A methionine, set beside a proline in a loop, is the landmark of this site on a GyrI-like domain-containing protein from Euryarchaeota. A 66-residue, three-helix minibinder reaches from that loop, across the target's strands, to a helix bearing both acidic and nonpolar side chains.

The target sequence is: MEIKLKKTEEKQVAYIFYTGPVEDMGDLIGEIVDWMMAQNVEMTGPPYSAYYTSPAEVAPQDMQYEMGVPFAGQASEAGKVKIKTMPVQKVISAIHKGPYSEVGPVYEVLMNKVIEDGYQMIGAPIEIYFNSPMEVPESDLLTEIQFPVVKI

The starting binder is: MRRLSERVVERFLRIAEERLDAADAEEFRRRYEEVFSEPEDPRYQGAKLFSFLWALLKLLARQRRR

Predicted complex (target, then binder):
Amino acid sequence: MEIKLKKTEEKQVAYIFYTGPVEDMGDLIGEIVDWMMAQNVEMTGPPYSAYYTSPAEVAPQDMQYEMGVPFAGQASEAGKVKIKTMPVQKVISAIHKGPYSEVGPVYEVLMNKVIEDGYQMIGAPIEIYFNSPMEVPESDLLTEIQFPVVKI
Amino acid sequence: MRRLSERVVERFLRIAEERLDAADAEEFRRRYEEVFSEPEDPRYQGAKLFSFLWALLKLLARQRRR
């Protein structure tokens, strides 16, 4: 697994920030889809999740996470869906190939690299889903994990 | 372990049936049912569903270019 230090691109995202069990993700995704249809906007890249808490550290109902899609065009916030610009930021990142159930160890590897190289986290880790089980076997799923950082 | 709610399942399948041509809609339904046929950890299930949204939108974009 190759670990990279890189800068992201500025992008507009539509997202939901949610406090509650991850069992509710399907309903949140549905609300994002409804919003996209109502606003008549199109995604410009893959969807992402950002995890502000770990399931090892909080009760299920106290999980805090964000789900979002990059999009282009003008649109209005509605319901739980908000709009923000994700800035250019430095990330320590890796691409995982395999089932989503096997992504967990990547977080530990990246956190160790952050510490080892003298960086500090400035935001929640981001998971980006480049392809889908619709398209490929689970062994070929590609997920990028990004740790937003700054040099101390 | 959790199955997707009936509301969420219906939403994605309805979009596919209404917007994709018949062959792509049938393949989408088949893969969707295969992938989500068994209960799964909700976090991974959510990730799969979100990635299916991306796949659906790519299919729609390709269809528009034909």
């Amino acid at each position: 697994m190759e670990i990279k230090l890189k800068k992201t691109e500025e992008k507009q995202v539509a997202y939901i920030f949610y406090t509650g069990p991850v069992e509710d993700m399907g309903d949140l995704i549905g609300e994002i889809v409804d919003w996209m249809m109502a606003q008549n906007v199109e995604m410009t890249g893959p969807p992402y999740s950002a995890y502000y808490t770990s399931p090892a550290e909080v009760a299920p109902q106290d999980m805090q996470y964000e789900m979002g899609v990059p999009f282009a065009g003008q649109a209005s916030e509605a319901g739980k869906v908000k709009i923000k610009t994700m800035p250019v930021q430095k990330v320590i990142s890796a691409i995982h190939k395999g089932p989503y159930s096997e992504v967990g160890p990547v977080y530990e590897v990246l956190m160790n690299k952050v510490i080892e190289d003298g960086y500090q986290m400035i935001g929640a880790p981001i998971e980006i889903y480049f392809n889908s089980p619709m398209e490929v076997p689970e062994s070929d799923l590609l997920t990028e994990i990004q740790f937003p950082v700054v040099k101390i | 372990m959790r199955r997707l709610s009936e509301r969420v399942v219906e939403r994605f399948l309805r979009i596919a049936e209404e917007r994709l041509d018949a062959a792509d809609a049938e393949e989408f339904r088949r893969r969707y049912e295969e992938v989500f046929s068994e209960p799964e950890d909700p976090r991974y299930q959510g990730a799969k569903l979100f990635s299916f949204l991306w796949a659906l939108l790519k299919l729609l974009a390709r269809q528009r270019r034909r």

All structures and outcomes here are computed from models of the interface, not measured. Each trial mutates the best design so far, called the parent. Target residues are identified as such, and all others belong to the binder.

Trial 1 makes the mutation F52L in helix 3, where Phe52 rests on the target's landmark pair, Pro133 and Met134. The predicted interface is far worse than the parent's. No reliable bound arrangement emerges, which suggests that leucine cannot replace the broad, flat ring against this loop.

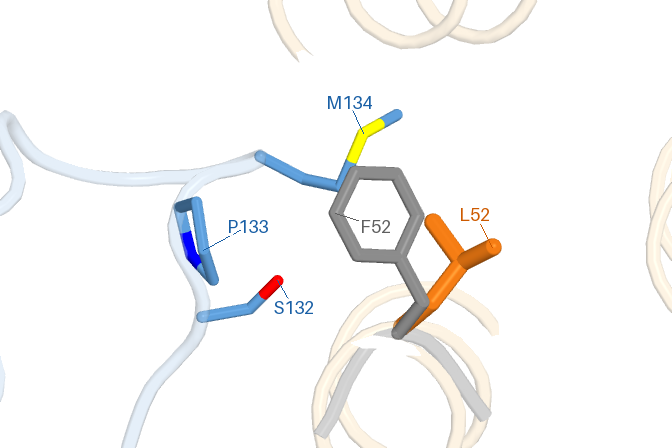
F52L is shown with the old side chain in gray, the new one in orange, and target Ser132, Pro133 and Met134 in blue. Each close-up shows one of several predicted models, with close polar atoms joined by dashes; the text goes by what most predictions agree on, which may be fewer bonds.

Trial 2 changes the neighboring position with S51L. Ser51 hydrogen-bonds to target Tyr100 and Ser132. In predicted binding, the advantage goes to the parent by a wide margin. The variant cannot be placed with confidence, probably because leucine brings bulk and no hydroxyl to a tight polar spot.

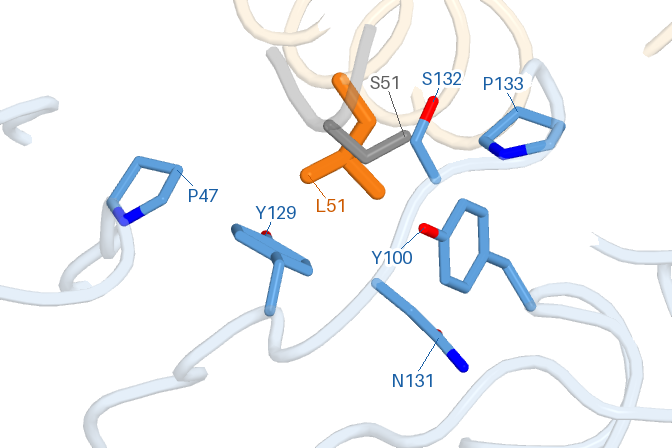
S51L is shown among target Tyr100, Tyr129, Ser132 and Pro133.

Trial 3 combines V8A, V35P, F52Y and A55S. Val8 touches target Gly26, while Val35, Phe52 and Ala55 line the target loop from Pro133 to Glu135. The sequence containing these mutations is predicted to bind far more loosely. Ser55 gains hydrogen bonds to target Ser132 and Glu135, but Ser51 loses its bonds to that same serine. Ala8 only grazes the target and Pro35 loses steady contact. The new bonds may come at the expense of better ones, although no single mutation can be blamed.

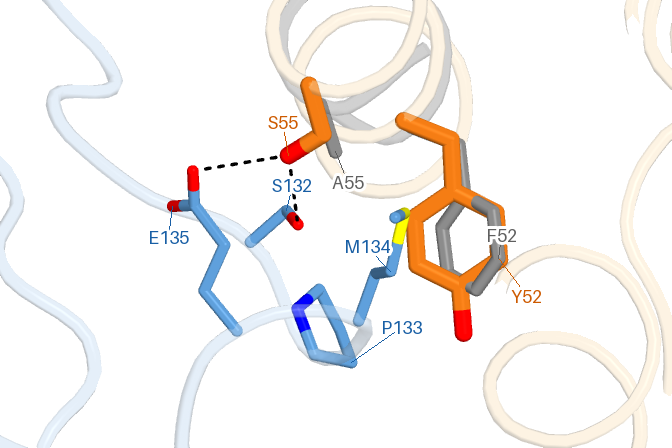
A55S and F52Y are shown along target Ser132 to Glu135.

Trial 4 introduces L4S, V8T and A47I. Leu4 has no lasting contact, Val8 lies against target Gly26, and Ala47 meets target Tyr100 and Tyr129. This mutant is expected to bind more avidly than the parent, and it becomes the new parent. Ser4 hydrogen-bonds to the target backbone at Glu23, and Thr8 does so at target Gly26 and Gly30, while Ile47 keeps both tyrosine contacts. Glycines leave a helix backbone accessible, which plausibly suits small hydroxyl side chains, but the larger Ile47 may also contribute.

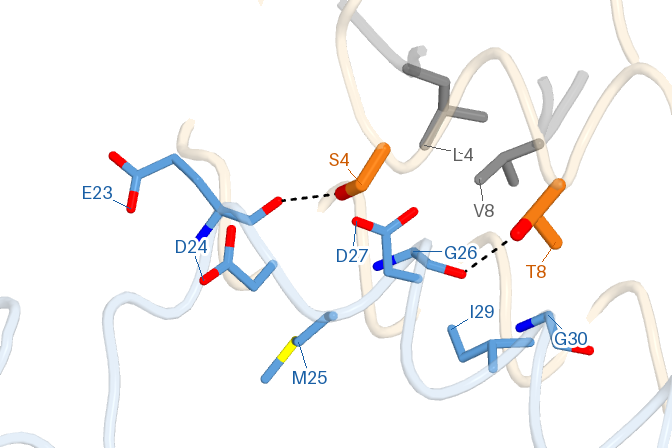
V8T and L4S are shown with target Glu23, Gly26, Asp27 and Gly30.

Trial 5 tests F52Y alone, adding a hydroxyl to the ring that covers target Pro133 and Met134. The modelled interface is worse than the parent's. Tyr52 keeps only the methionine contact, and hydrogen bonds to the target backbone disappear between Ser51 and target Ser132 and between Trp54 and target Phe130. Even this small addition seems to disturb how helix 3 sits against the loop.

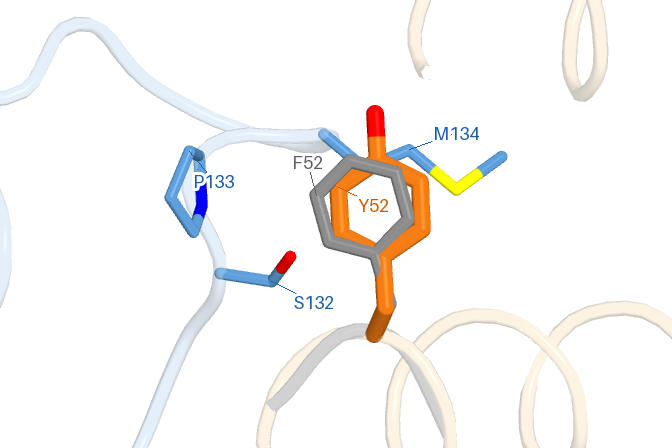
F52Y is shown beside target Ser132, Pro133 and Met134.

Trial 6 joins T8N, Y44H and S51K. Thr8 bonds to the target's helical glycines, Tyr44 touches target Tyr100 and Ser101, and Ser51 bridges target Tyr100 and Ser132. The computed comparison strongly favors the parent. His44 keeps the same partners, but Asn8 loses the bond to target Gly30. Lys51 reaches target Tyr129 and Pro133 and retains only its backbone hydrogen bond. Given trial 2, losing the serine is a likely cause, though it is not isolated here.

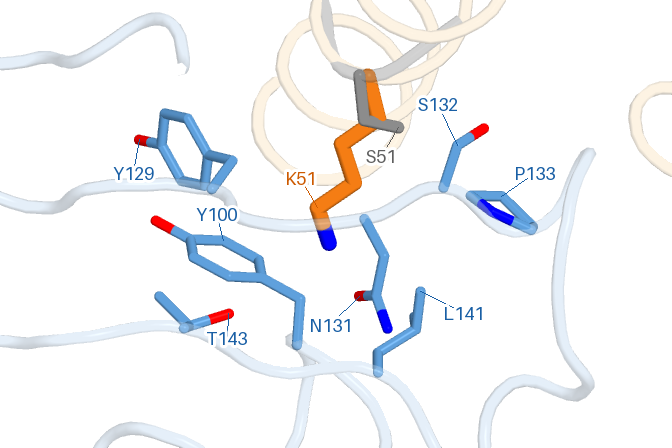
S51K is shown among target Tyr100, Tyr129, Ser132 and Pro133.

Trial 7 makes R2P in the loop before helix 1, where Arg2 has no stable contact in this parent. The sequence containing R2P is predicted to bind more tightly and is carried forward. Pro2 settles against target Glu23. Proline restricts its own backbone, so it may also steady the start of the helix.

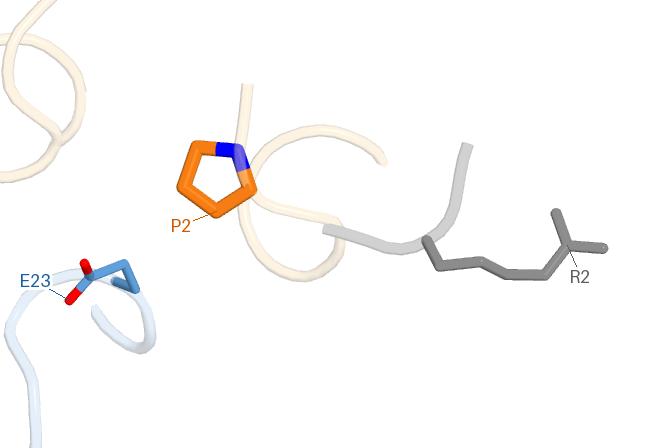
R2P is shown near target Glu23, with the old binder laid onto the new pose.

Trial 8 brings together S4N, R19H, F50Y and A55I. Ser4 bonds to the backbone of target Glu23, Arg19 brushes target Met37, and Ala55 meets target Met134 and Glu135. Phe50 sits among target Ile29, Pro47, Met67, Gly68 and Val69. The mutant is expected to bind far less avidly than the parent. With no trustworthy complex, there are no new contacts to read. Burying a tyrosine hydroxyl in that nonpolar pocket is one plausible cost among several.

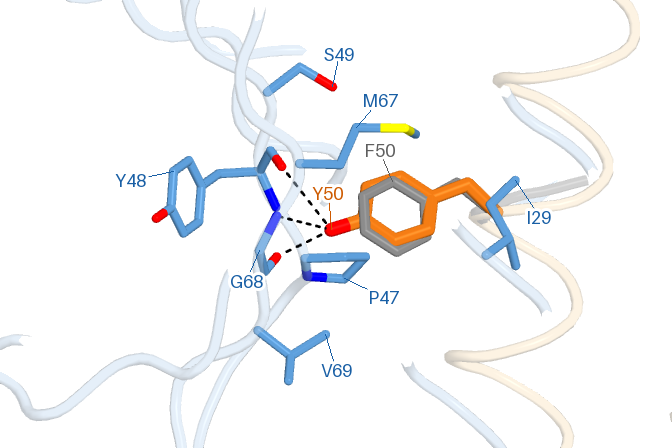
F50Y is shown with target Ile29, Pro47, Met67, Gly68 and Val69.

Trial 9 applies S4L, F52I and L53F. Ser4 lies along target Glu23 to Asp27, Phe52 covers the landmark pair, and Leu53 touches target Val33. The predicted interface falls far below the parent's. Phe53 adds contacts with target Met36 and Met43, but Ile52 loses target Pro133. Leu4 and Pro2 both disengage, and the salt bridge from Arg7 to target Asp27 breaks. Losses at the binder's amino end and at the target loop apparently outweigh the added packing.

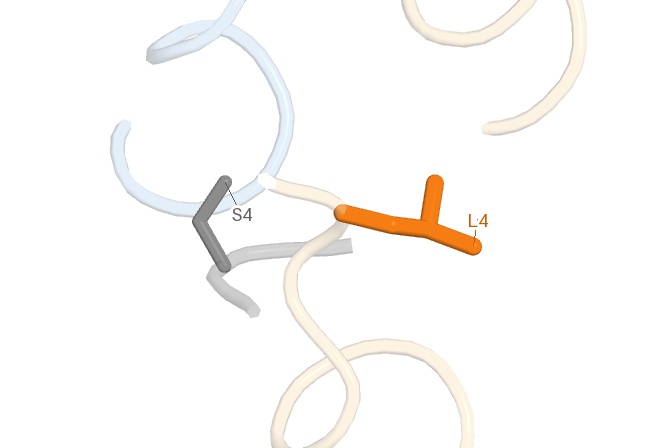
S4L is shown with the old binder laid onto the new pose and no target residue near enough to draw.

Trial 10 makes S5T, at a serine that only skims target Gly26. In predicted binding, variant and parent roughly tie, so the parent stays. Thr5 is just as peripheral. Ser4 gains a bond to the backbone of target Gly26 while Thr8 loses its bond to target Gly30, and these shifts may cancel.

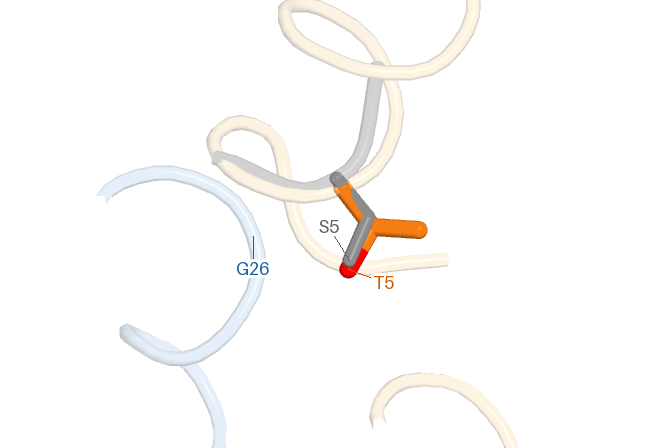
S5T is shown near target Gly26.

Trial 11 combines F12Y, R31L, Y44T and A61Q. Phe12 contacts target Ile29 and Val33, and Arg31 bonds to the backbone of the landmark pair. Tyr44 touches target Tyr100 and Ser101, while Ala61 has no regular partner. The sequence containing these mutations is predicted to bind more tightly and becomes the parent. Tyr12 lies against target Val33 and Met37 and hydrogen-bonds to both the side chain and backbone of target Asp34. Thr44 keeps the old partners, Leu31 and Gln61 make only glancing contact, and Ile47 now reaches target Met25. A ring with a polar tip suits this mixed target helix, making Tyr12 a plausible contributor, but its share cannot be separated.

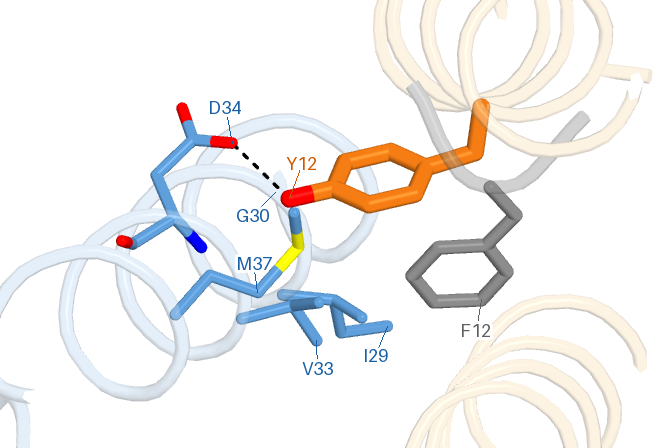
F12Y is shown with target Ile29, Val33, Asp34 and Met37.

Trial 12 introduces V35T, R43E and S51L. Val35 touches target Pro133, Arg43 forms a salt bridge with target Glu127, and Ser51 bonds to target Tyr100 and Ser132. The mutant is expected to bind far less avidly than the parent. No dependable placement is found. Glu43 could repel the target glutamate, although S51L alone had the same effect on the starting design.

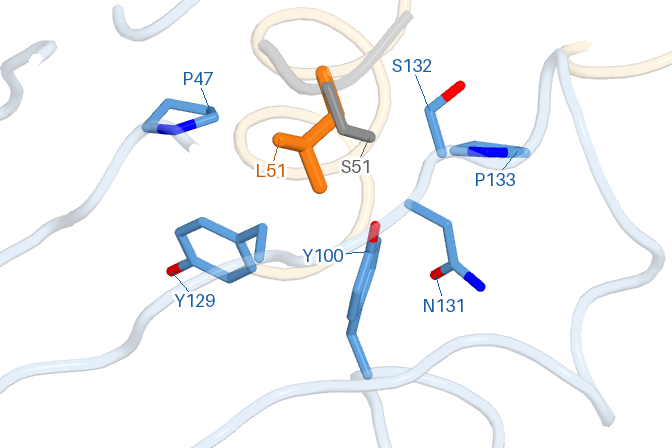
S51L is shown with target Pro47, Tyr100, Tyr129 and Ser132.

Trial 13 makes L31V, L49M, L57I and K58L. Leu31 grazes target Met134, and Leu49 touches target Ile29. Leu57 nestles among target Val33, Met36, Met37 and Met43, and Lys58 pairs with target Glu135. The modelled interface is far worse than the parent's. Val31 and Met49 gain some contact, but Ile57 loses target Met36 and Leu58 cannot form the salt bridge. Pro2, Ser4 and Tyr12 also lose packing. The missing charge and the altered branching at position 57 may both matter.

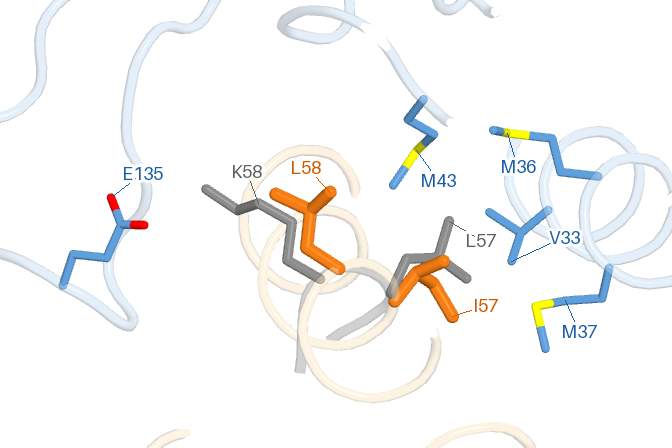
L57I and K58L are shown with target Val33, Met36, Met37, Met43 and Glu135.

Trial 14 tests S51L alone in the current parent, where Ser51 still links target Tyr100 and Ser132. The parent holds a large advantage in predicted binding. This time the model shows Leu51 against target Pro47, Tyr129 and Ser132, with its backbone bond intact but no hydrogen bond to target Tyr100. Thr44 also loses that tyrosine, and Ile47 loses target Met25. Extra nonpolar contact seems a poor exchange for serine's small size and hydroxyl.

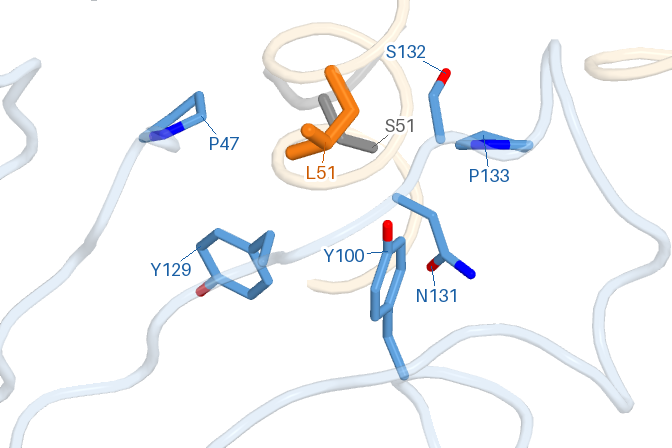
S51L is shown beside target Pro47, Tyr100, Tyr129 and Ser132.

Trial 15 makes F52H, changing the ring that lies on target Pro133 and Met134. The sequence containing F52H is predicted to bind far more loosely. His52 keeps both contacts and adds a hydrogen bond to target Ser132, yet Tyr12 loses its bonds to target Asp34. The local contacts do not explain the result, though a smaller, polar ring may shift the whole binder.

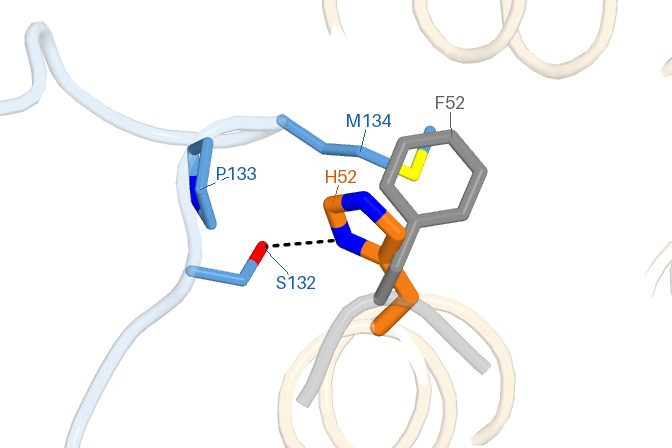
F52H is shown with target Ser132, Pro133 and Met134.

Trial 16 combines R11K, P42M, T44Q and L60I. Arg11 pairs with target Asp34, Pro42 touches target Glu23, Thr44 meets target Tyr100 and Ser101, and Leu60 brushes target Met37. The mutant is expected to bind far less avidly than the parent. Lys11, Met42 and Gln44 keep the same partners, while Ile60 drifts out of contact and Ile47 loses target Met25. These modest changes leave so large a drop unexplained.

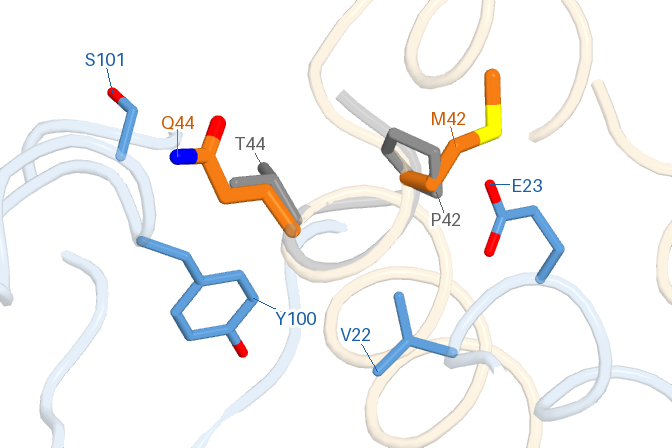
T44Q and P42M are shown with target Val22, Glu23, Tyr100 and Ser101.

Trial 17 applies I15K, G46A and L60I. Ile15 and Leu60 lightly touch target Met37, as Gly46 does target Met25 and Ile29. The predicted interface is far worse than the parent's. Lys15 remains marginal and Ile60 has no steady partner. Ala46 now presses on target Met25, while Ile47 loses it. The added methyl may crowd a close approach, but L60I appears in both this trial and trial 16 and cannot be excluded.

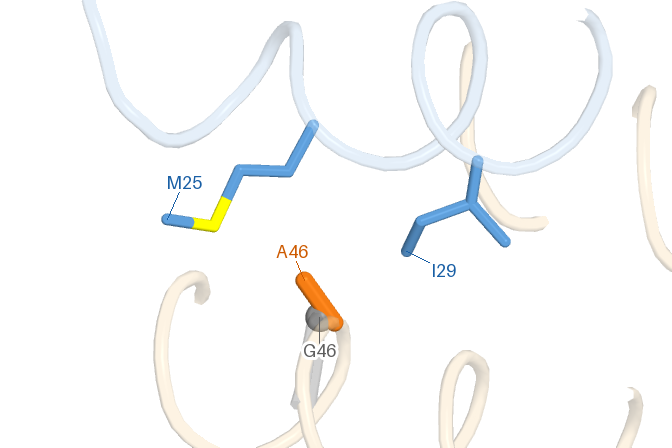
G46A is shown beside target Met25 and Ile29.

The best design is therefore the one from trial 11, carrying R2P, L4S, V8T, F12Y, R31L, Y44T, A47I and A61Q. Its interface is modelled with confidence and is predicted to be far better than the starting one.

Its sequence is: MPRSSERTVERYLRIAEERLDAADAEEFRRLYEEVFSEPEDPRTQGIKLFSFLWALLKLLQRQRRR

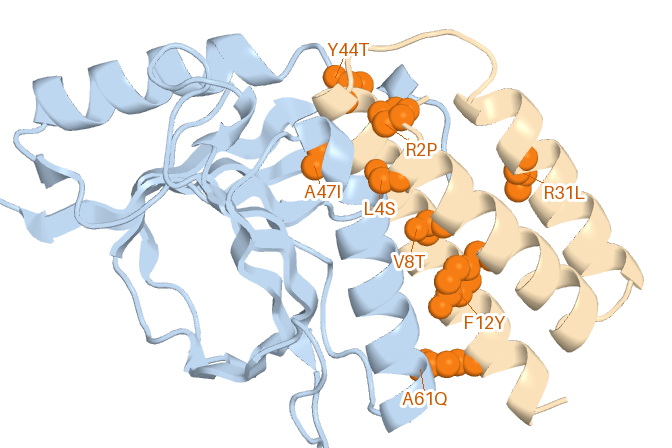
The final complex is shown with the target in pale blue, the binder in pale orange, and side chains that differ from the start as orange spheres.

The predictions favor a binder whose helix 3 fits closely against the target's landmark loop. Single mutations give the clearest evidence. Position 51 calls for a small serine that bonds to target Tyr100, and position 52 for phenylalanine on target Pro133 and Met134, where leucine, tyrosine and histidine all fare worse. At the amino end, proline is preferred to arginine at position 2.

Other preferences rest on combined mutations and modelled contacts. Nonpolar Ile47, Phe50, Trp54 and Leu57 cover the target's hydrophobic surface. Helix 1 does well with small hydroxyl side chains at positions 4 and 8, facing accessible target backbone, and with tyrosine at 12 beside target Asp34. Positive charges at 7, 11, 43, 48 and 58 meet target Asp27, Asp34, Glu127, Glu138 and Glu135, respectively. The predictions discourage bulk at 51, the tested replacements at 52 and, less certainly, a hydroxyl at 50 or loss of the positive charge at 43 or 58. They also warn against gaining a local contact while established ones slip elsewhere.